# Shaping a Nanobody Interface Against an SCP2 Domain Protein

The target was an SCP2 sterol-binding domain-containing protein from Actinomycetes.

Target sequence: MEALGRWGTPLLATGRGDDVFQPRWLTLALPALLRGATAEPPVELGIETDGLRMVLRIDEDGPHVFVRPDDQPETLLIAPPDVVVGFAAGTISPDQAATAGELRGDPDVLRAVFDITSRRHP

Starting nanobody, numbered sequentially along the chain: QVQLVESGGGLVQAGGSLRLSCAASRRTDDLNYMAWFRQAPGKEREFVAKIFLLINYITYGDSVKGRFTISRDKGKNTVYLQMDSLKPEDTAVYYCAATSKFPVTDSADLFDYWGQGTQVTVSS

Modelled complex:
């Protein structure tokens, strides 16, 4: 998992235009970016990007990402893939992510995820 | 520090095609984006296309979507812009740009490194 954080670009991009980005790759990339993040009580955030819906759950065991098209948490961030990555990396604020995309539900959930992420990425 | 050098500009008839290249002076592993901008006389720089290097996610400006294609050759530290179905309105100086920031908007102010530009002229 640790190897996915910086290797993702080389593995996802094997040369001139041959590898097409697939949003499912984020199920590996997001946990890698969030390595070490924990939450008690658990926090869940729905993420929809490039037509793929997934759930980010952070609990005592760390971050988990599931591809679950039918059962989303109440709070859902709909955003382009680069915005999702930047948010998970702690470099795009909750307000920036919501403006660049769309937030449904409770903004405090989005802020909670960002606060957890920011503690790992000063 | 990275230096960016554009090539491939020139004069072309409307409906024609050109391919621009942007060579980076070193590996781009520490950069987040490479992009193309353009500037017509008397106008501000306009976003053309960008590629998020971590996952190769590509974004196009509305005026070029469907006609232009950005791509890269990681082995050569080079980004390309294939320009098809060219119009006189595409006449501009085209600039390659790069940044280690996360530009959530398409503003040129968020890009740290710039090439000197290459002229593209589309005649009617």
């Amino acid at each position: 998992m640790e190897a996915l954080g910086r290797w993702g670009t080389p593995l996802l991009a094997t040369g001139r235009g041959d590898d097409v980005f697939q949003p499912r790759w984020l199920t590996l990339a997001l946990p890698a970016l969030l390595r070490g993040a924990t939450a008690e009580p658990p926090v869940e955030l729905g993420i929809e990007t490039d037509g793929l819906r997934m759930v980010l759950r952070i609990d005592e065991d760390g971050p988990h990402v599931f591809v679950r098209p039918d059962d989303q948490p109440e709070t859902l961030l709909i955003a382009p893939p680069d915005v999702v990555v930047g948010f998970a990396a702690g470099t795009i604020s909750p307000d920036q992510a919501a403006t660049a995309g769309e937030l449904r539900g409770d903004p405090d959930v989005l802020r909670a995820v960002f606060d957890i992420t920011s503690r790992r990425h000063p | 520090q990275v230096q960016l050098v554009e090539s491939g500009g020139g004069l072309v008839q409307a409906g024609g095609s050109l391919r621009l290249s942007c060579a980076a002076s070193r590996r781009t592993d520490d950069l987040n984006y490479m992009a193309w901008f353009r500037q017509a006389p008397g106008k501000e720089r306009e976003f053309v296309a960008k590629i998020f290097l971590l996952i190769n996610y590509i974004t196009y400006g509305d005026s070029v979507k469907g006609r232009f294609t950005i791509s890269r050759d990681k082995g050569k530290n080079t980004v390309y812009l294939q320009m098809d179905s060219l119009k006189p309105e595409d006449t501009a100086v085209y600039y390659c740009a790069a940044t280690s920031k996360f530009p959530v908007t398409d503003s040129a102010d968020l890009f740290d490194y710039w090439g000197q530009g290459t002229q593209v002229t589309v005649s009617s």

All structures here were predicted, and every judgment about binding was computed from them rather than measured.

## The hydrophobic contacts of CDR2 and CDR3

The first variant carried p.Ile55Leu in CDR2, and predicted binding was improved. Ile55 had rested against target Leu12 and Phe21, whereas Leu55 lay among target Phe21, Leu26 and Pro81. The two side chains are equal in size, but leucine branches farther from the backbone, which probably suited the shape of this nonpolar patch. The variant became the running best.

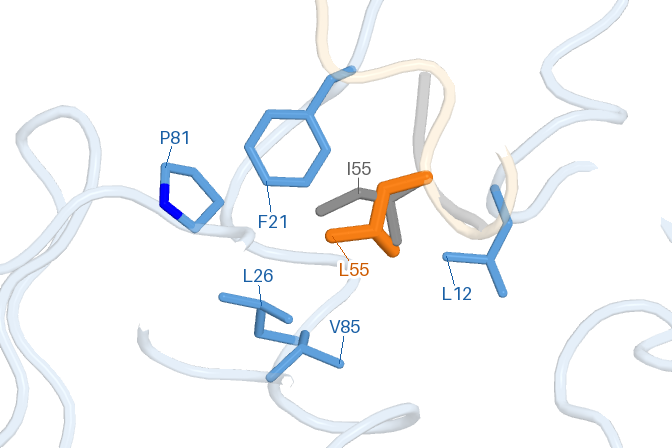
The p.Ile55Leu site, with the old side chain in gray, the new one in orange, and target residues including Leu12, Phe21, Leu26 and Pro81 in blue. Throughout, dashed lines are the polar contacts of just the one model drawn; the discussion ignores those that don't recur across predictions.

Adding p.Leu54Met in CDR2 and p.Phe102Leu in CDR3 made predicted binding stronger again. Leu54 had only grazed the target, but the longer, flexible Met54 settled against target Leu33 and Val85. Leu102 kept the phenylalanine's contacts with target Gly86 and Ile92 while exchanging Val85 for Asp82. Elsewhere, binder Leu55 reached target Val85, binder Asn56 gained a hydrogen bond to the backbone of target Gly17, and binder Pro103 took over from Val104 against target Ile92. Neither replacement could be credited alone, and both entered the running best.

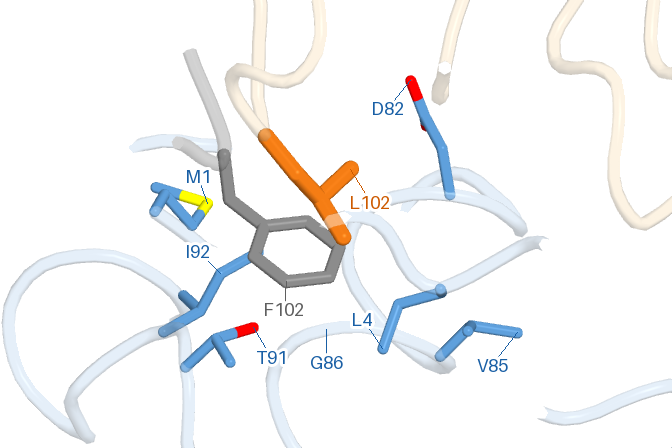
The p.Phe102Leu site, with target residues including Asp82, Val85, Gly86 and Ile92.

## Around target Asp82 and Val83

A variant combining p.Asn32Ile in CDR1 with p.Phe52Arg in CDR2 ranked far worse and was set aside. The model could not place it reliably on the target. Asn32 had made no lasting contact, but Phe52 had covered target Asp82 and Val85, so losing that ring was the likelier cause, even though arginine offered a positive charge near an acidic residue.

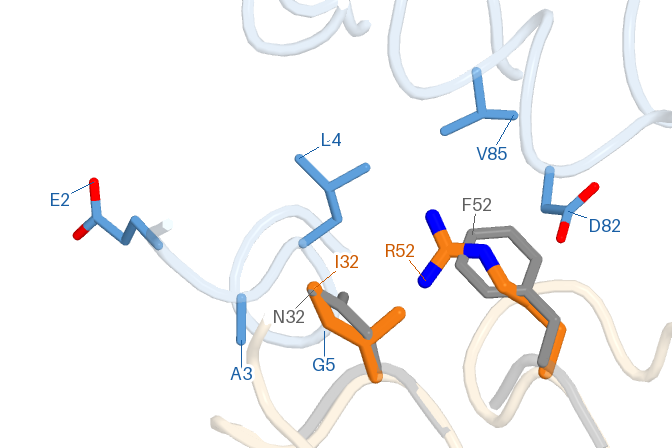
The p.Phe52Arg and p.Asn32Ile replacements, laid onto the earlier design's pose near target Leu4, Asp82 and Val85.

With p.Pro103Phe alone, predicted binding was greatly reduced. Pro103 had touched target Ile92, and phenylalanine added target Val83 as the nanobody shifted. Binder Lys50 gained a salt bridge to target Asp82 and binder Leu102 reached target Thr91, but Met54 lost target Leu33, and Leu55 lost target Pro81 and Val85. Accommodating the bulky ring in CDR3 may have cost more in CDR2 than it returned. The running best kept its proline.

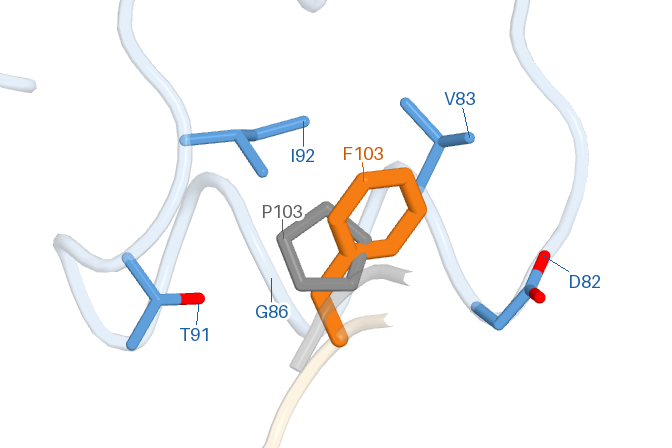
The p.Pro103Phe site beside target Val83 and Ile92, with the old binder laid onto the new pose.

## CDR1 and the CDR2 face toward target Phe21

The combination of p.Asn32Leu, p.Leu55Ile and p.Asp109Ser was far less likely to bind, by the model, and was dropped. Binder positions 32 and 109 had no stable contact before or after. Back as isoleucine, residue 55 held only target Phe21. The nanobody also moved, separating Met54 from target Leu33 and breaking the hydrogen bonds from Asn56 to the backbone of target Gly17 and Asp19. This agreed with the earlier preference for Leu55, although the other replacements may have contributed.

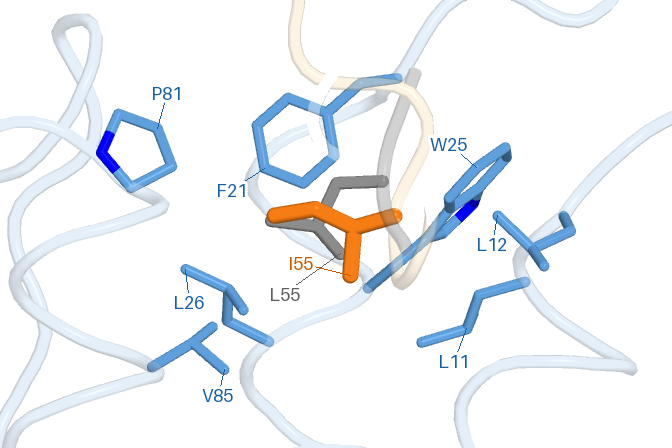
The p.Leu55Ile site, with target residues including Phe21, Leu26, Pro81 and Val85.

Together, p.Asn32Tyr, p.Met54Ser and p.Tyr57Arg ranked far worse, and none was kept. No dependable arrangement of the complex emerged. Met54 had leaned on target Leu33 and Val85, and Tyr57 on target Phe21, Pro81 and Asp82. A short polar serine and a charged arginine were plausibly poor substitutes on this largely nonpolar surface.

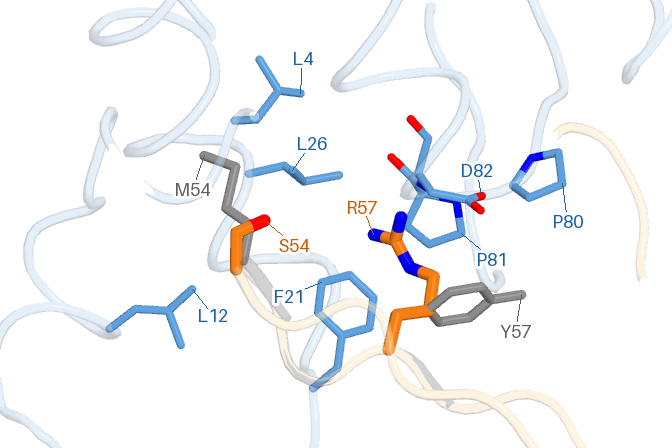
The p.Tyr57Arg and p.Met54Ser replacements, laid onto the earlier design's pose near target Phe21, Pro81 and Asp82.

The single replacement p.Tyr33Arg in CDR1 made predicted binding much weaker and was rejected. Binder Tyr33 had both lain against target Asp82 and hydrogen-bonded to it, whereas the arginine variant could not be positioned with confidence. Arginine can pair with aspartate in principle, so the site seemed to depend on the shape of tyrosine and the placement of its hydroxyl more than on opposite charge.

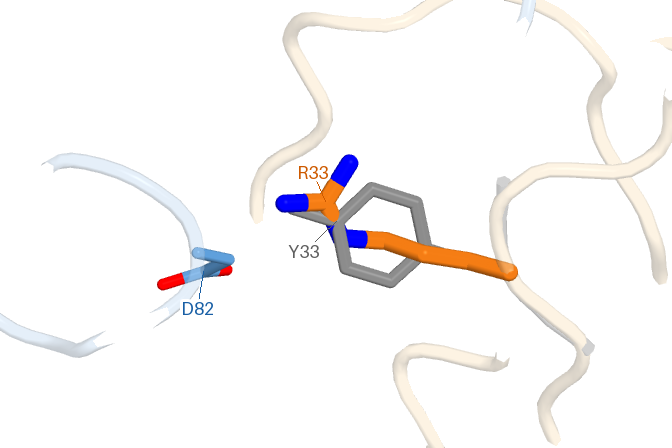
The p.Tyr33Arg replacement, laid onto the earlier design's pose beside target Asp82.

Pairing p.Leu55Val with p.Asn56Arg sharply reduced predicted binding, so the running best stood. The variant's placement was too uncertain to reveal new contacts. Valine may have been too short for the target patch of Phe21, Leu26, Pro81 and Val85, while arginine may have been too long to reproduce asparagine's hydrogen bonds to the target backbone.

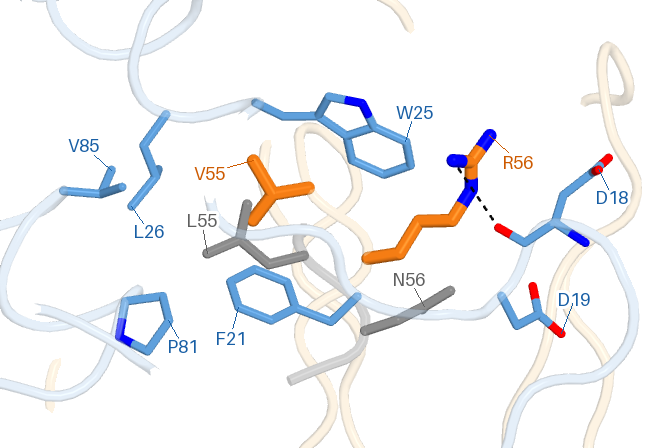
The p.Asn56Arg and p.Leu55Val sites, with target residues including Asp19, Phe21 and Leu26.

A variant with p.Leu31Val, p.Tyr57Phe and p.Ser100Arg ranked worse and was not carried forward. Phe57 preserved the tyrosine's contacts with target Phe21, Pro81 and Asp82, and binder positions 31 and 100 still had no consistent partner. The visible loss was the hydrogen bond from binder Asn56 to target Gly17, and the contacts did not show which replacement was responsible.

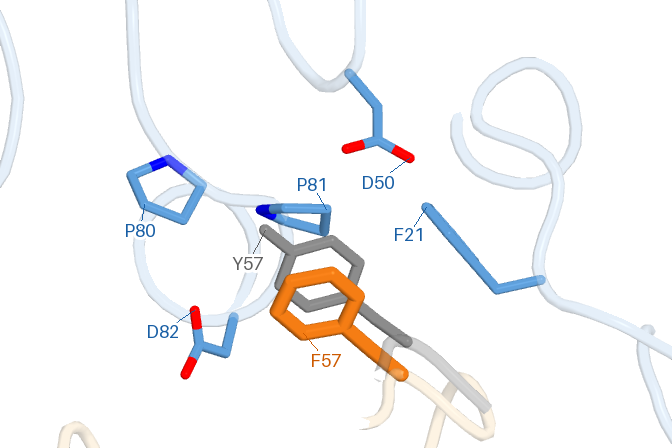
The p.Tyr57Phe site, with target residues including Phe21, Pro81 and Asp82.

With p.Leu53Ile and p.Leu55Gln, the model judged the nanobody much less likely to bind, and both were discarded. It found no convincing position on the target. Because Leu53 had made no steady contact, suspicion fell mainly on Gln55, whose polar amide would be costly to bury against target Phe21 and Leu26.

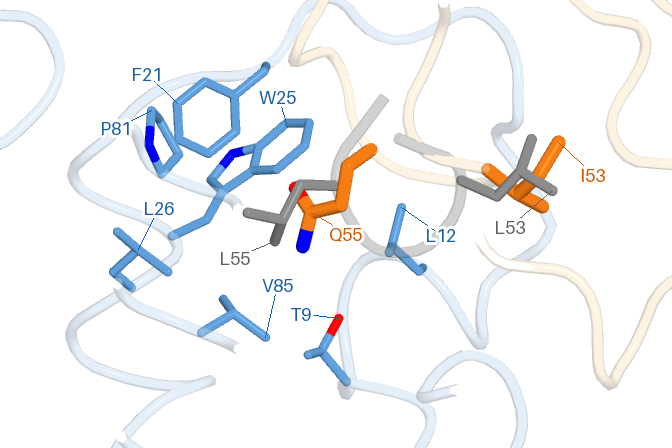
The p.Leu55Gln and p.Leu53Ile replacements, laid onto the earlier design's pose near target Phe21, Leu26 and Pro81.

## The edge near the target's N-terminus

Predicted binding was far weaker after p.Asn32Leu and p.Met54Leu, and neither was retained. Leu32 picked up target Leu4, where asparagine had had no regular partner. Residue 54 turned from target Leu33 and Val85 to Trp7 and Leu11, and binder Leu102 lost target Gly86. New hydrophobic contacts at the edge apparently did not compensate for those given up.

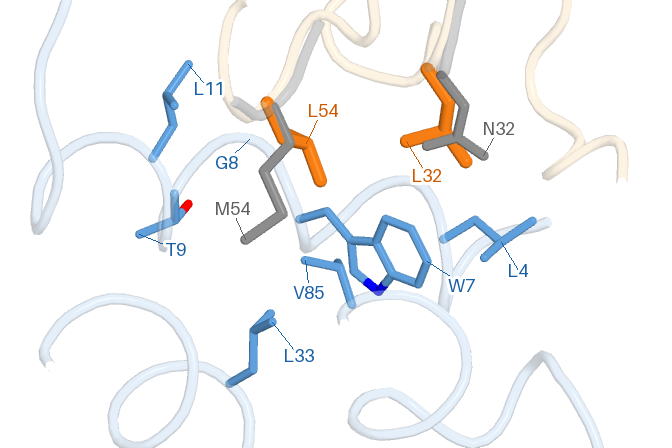
The p.Met54Leu and p.Asn32Leu sites, with target residues including Leu4, Trp7, Leu11, Leu33 and Val85.

The CDR1 pair p.Asp30Ser and p.Leu31Gly ranked worse, leaving the running best in place. Neither position engaged the target steadily in either design, yet the nanobody shifted. Direct contacts did not explain the result, though glycine may have loosened the loop.

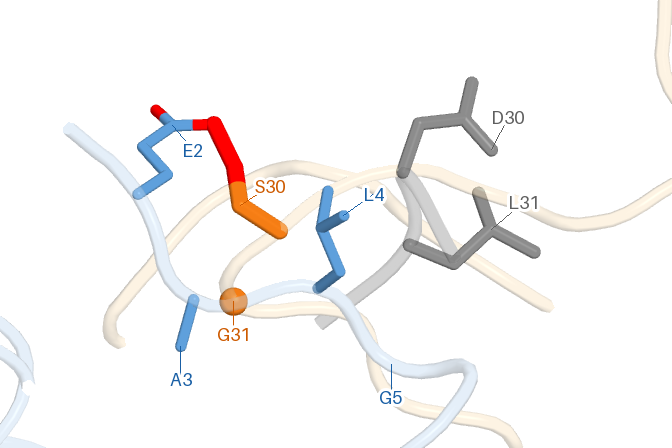
The p.Asp30Ser and p.Leu31Gly sites near target Glu2 to Gly5, with the old binder laid onto the new pose.

Combining p.Met54Leu with p.Tyr57Met greatly reduced predicted binding, and this variant was also dropped. In an altered pose, Leu54 met target Leu4, Leu12 and Val85 but not Leu33. Binder Leu55 gained target Leu12, while Asn56 lost its bond to target Gly17. Met57 touched the same target residues as tyrosine had, but a flexible chain may have covered them less well than a flat ring. The two replacements' effects could not be separated.

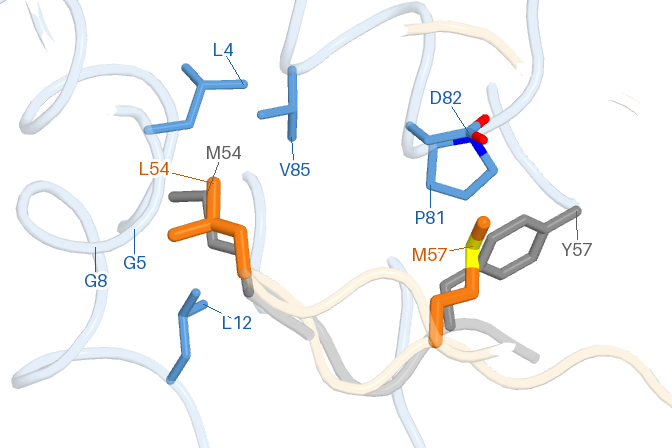
The p.Met54Leu and p.Tyr57Met sites, with target residues including Leu4, Leu12, Pro81 and Asp82.

## CDR3 and CDR2 along target Val85 to Ile92

The CDR3 replacements p.Leu102Tyr, p.Pro103Leu and p.Val104Ala together improved predicted binding. Where Leu102 had touched target Asp82, Gly86 and Ile92, Tyr102 spread over Val85, Gly86, Ala89, Thr91 and Ile92. Small residues such as glycine and alanine leave a shallow surface that can suit an aromatic ring. Leu103 only brushed the target, and Ala104 took up the contact with target Ile92.

As the nanobody repositioned, its Lys50 formed a salt bridge with target Asp82, and its framework Lys74 formed another with target Asp19. In exchange, Met54 lost target Leu33, Leu55 lost target Val85, and Asn56 lost its bond to target Gly17. The gain belonged to the replacements as a group, and this variant became the running best.

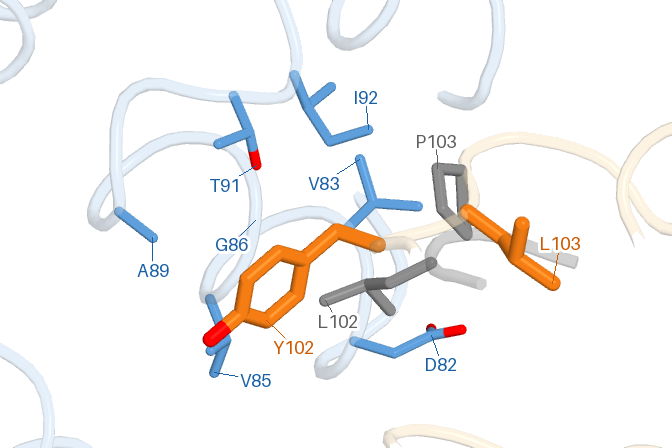
The p.Leu102Tyr and p.Pro103Leu sites, with target residues including Val85, Gly86, Ala89, Thr91 and Ile92.

On this background, p.Thr28Val, p.Leu31Phe and p.Tyr102Thr gave weaker predicted binding and were not adopted. Val28 found no stable partner, and Phe31 only skimmed target Ala3. Thr102 hydrogen-bonded to the side chain and backbone of target Thr91 and, like binder Asn32, reached target Leu4, but it gave up target Val85 and Ala89. The shifted complex also lacked the Lys74 salt bridge and the contact from Ala104 to target Ile92. The new hydrogen bonds seemingly did not repay these losses.

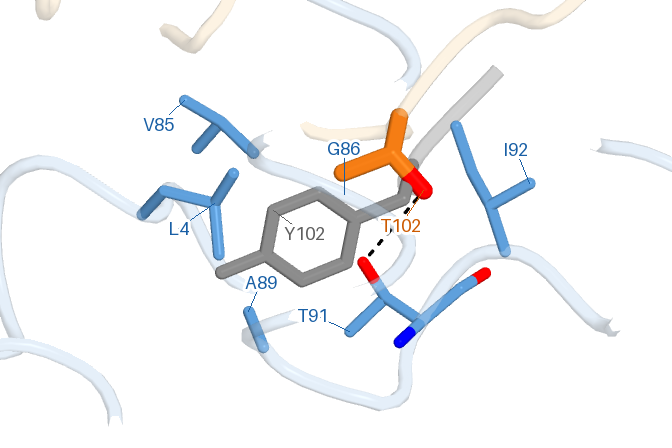
The p.Tyr102Thr site, with target residues including Leu4, Ala89, Thr91 and Ile92.

By itself, p.Met54Thr ranked worse, so methionine stayed. Met54 had pressed against target Val85, whereas Thr54 made only glancing contact with target Arg6 and Leu12. The salt bridge from binder Lys74 to target Asp19 also disappeared. Threonine probably lacked the nonpolar reach that this position called for.

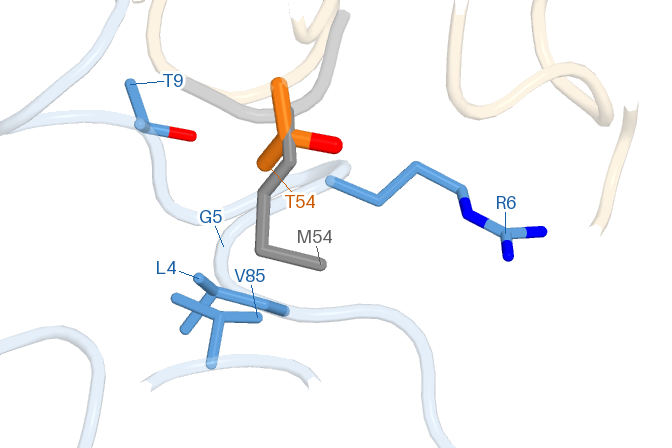
The p.Met54Thr site, with target residues including Arg6 and Val85.

A variant bearing p.Leu53Trp, p.Tyr57Phe and p.Tyr102Arg was far less likely to bind, by the model, and was set aside. No trustworthy complex was predicted. Exchanging the broad contact of Tyr102 for a charged chain was a plausible cause, but the added bulk at binder position 53 or the missing hydroxyl at 57 could also have mattered.

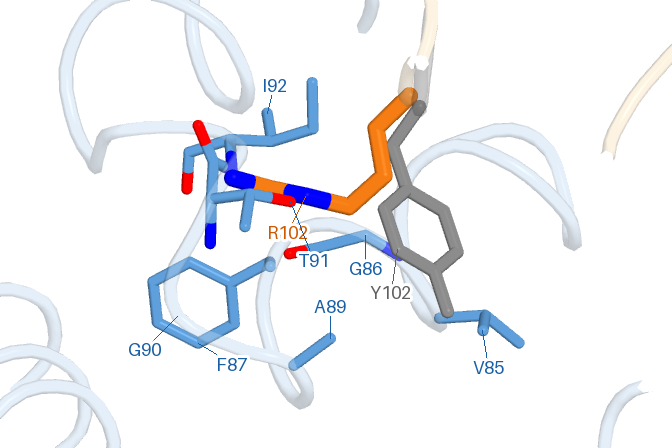
The p.Tyr102Arg replacement, laid onto the earlier design's pose near target Gly86, Ala89, Thr91 and Ile92.

Predicted binding was reduced by p.Phe52Leu, and the running best kept phenylalanine. Leu52 still touched target Asp82 and Val85, and binder Met54 gained target Trp7. However, Leu55 lost target Pro81, Tyr102 lost target Thr91, and Ala104 lost target Ile92. The ring of Phe52 therefore appeared to help seat both CDR2 and CDR3.

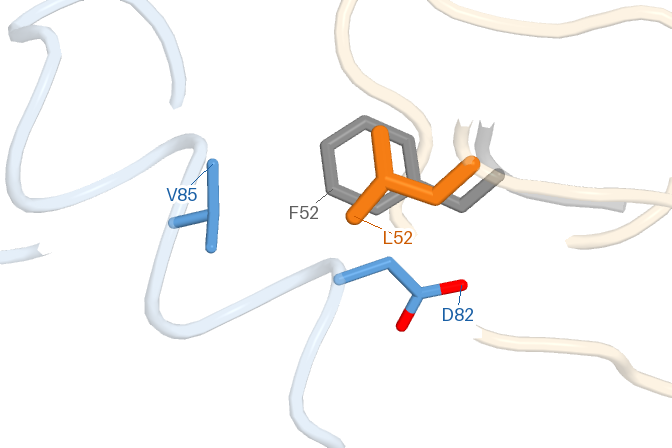
The p.Phe52Leu site beside target Asp82 and Val85.

## The interface as a whole

The best design overall carried p.Leu54Met, p.Ile55Leu, p.Phe102Tyr, p.Pro103Leu and p.Val104Ala relative to the start. It ranked far better than the starting nanobody, and its interface was predicted with confidence.

Final sequence: QVQLVESGGGLVQAGGSLRLSCAASRRTDDLNYMAWFRQAPGKEREFVAKIFLMLNYITYGDSVKGRFTISRDKGKNTVYLQMDSLKPEDTAVYYCAATSKYLATDSADLFDYWGQGTQVTVSS

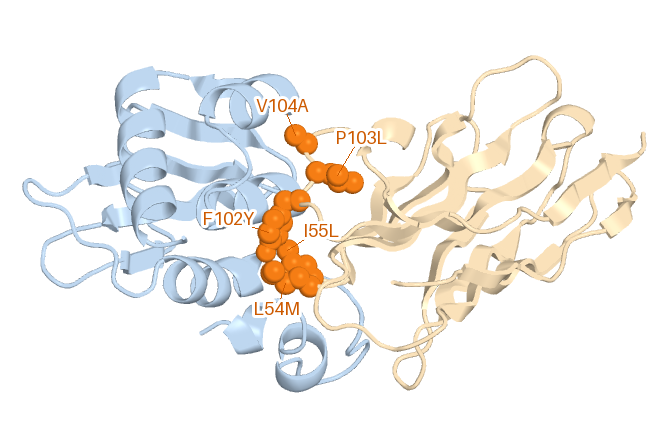
The whole final complex, with the target in pale blue, the binder in pale orange, and side chains that differ from the start as orange spheres.

The predictions favored a binder that surrounded target Asp82 with a hydrogen-bonding tyrosine at position 33 and aromatic rings at 52 and 57. In CDR2 they favored leucine at 55 against target Phe21, Leu26 and Pro81, a long nonpolar methionine at 54 against target Val85, and a compact asparagine at 56 bonded to the backbone of target Asp19. In CDR3 they favored Tyr102 lying across the target from Val85 to Ile92, in company with Leu103 and Ala104. Salt bridges from binder Lys50 and Lys74 accompanied the best design, although the Lys50 bridge also appeared in a much poorer one.

The clearest things to avoid, each tested alone, were arginine at 33, leucine at 52, threonine at 54, isoleucine at 55 and phenylalanine at 103. The combined variants suggested that the predictions also disfavored charged or polar side chains at the nonpolar packing positions, and contacts near the target's N-terminus gained at the expense of the central patch.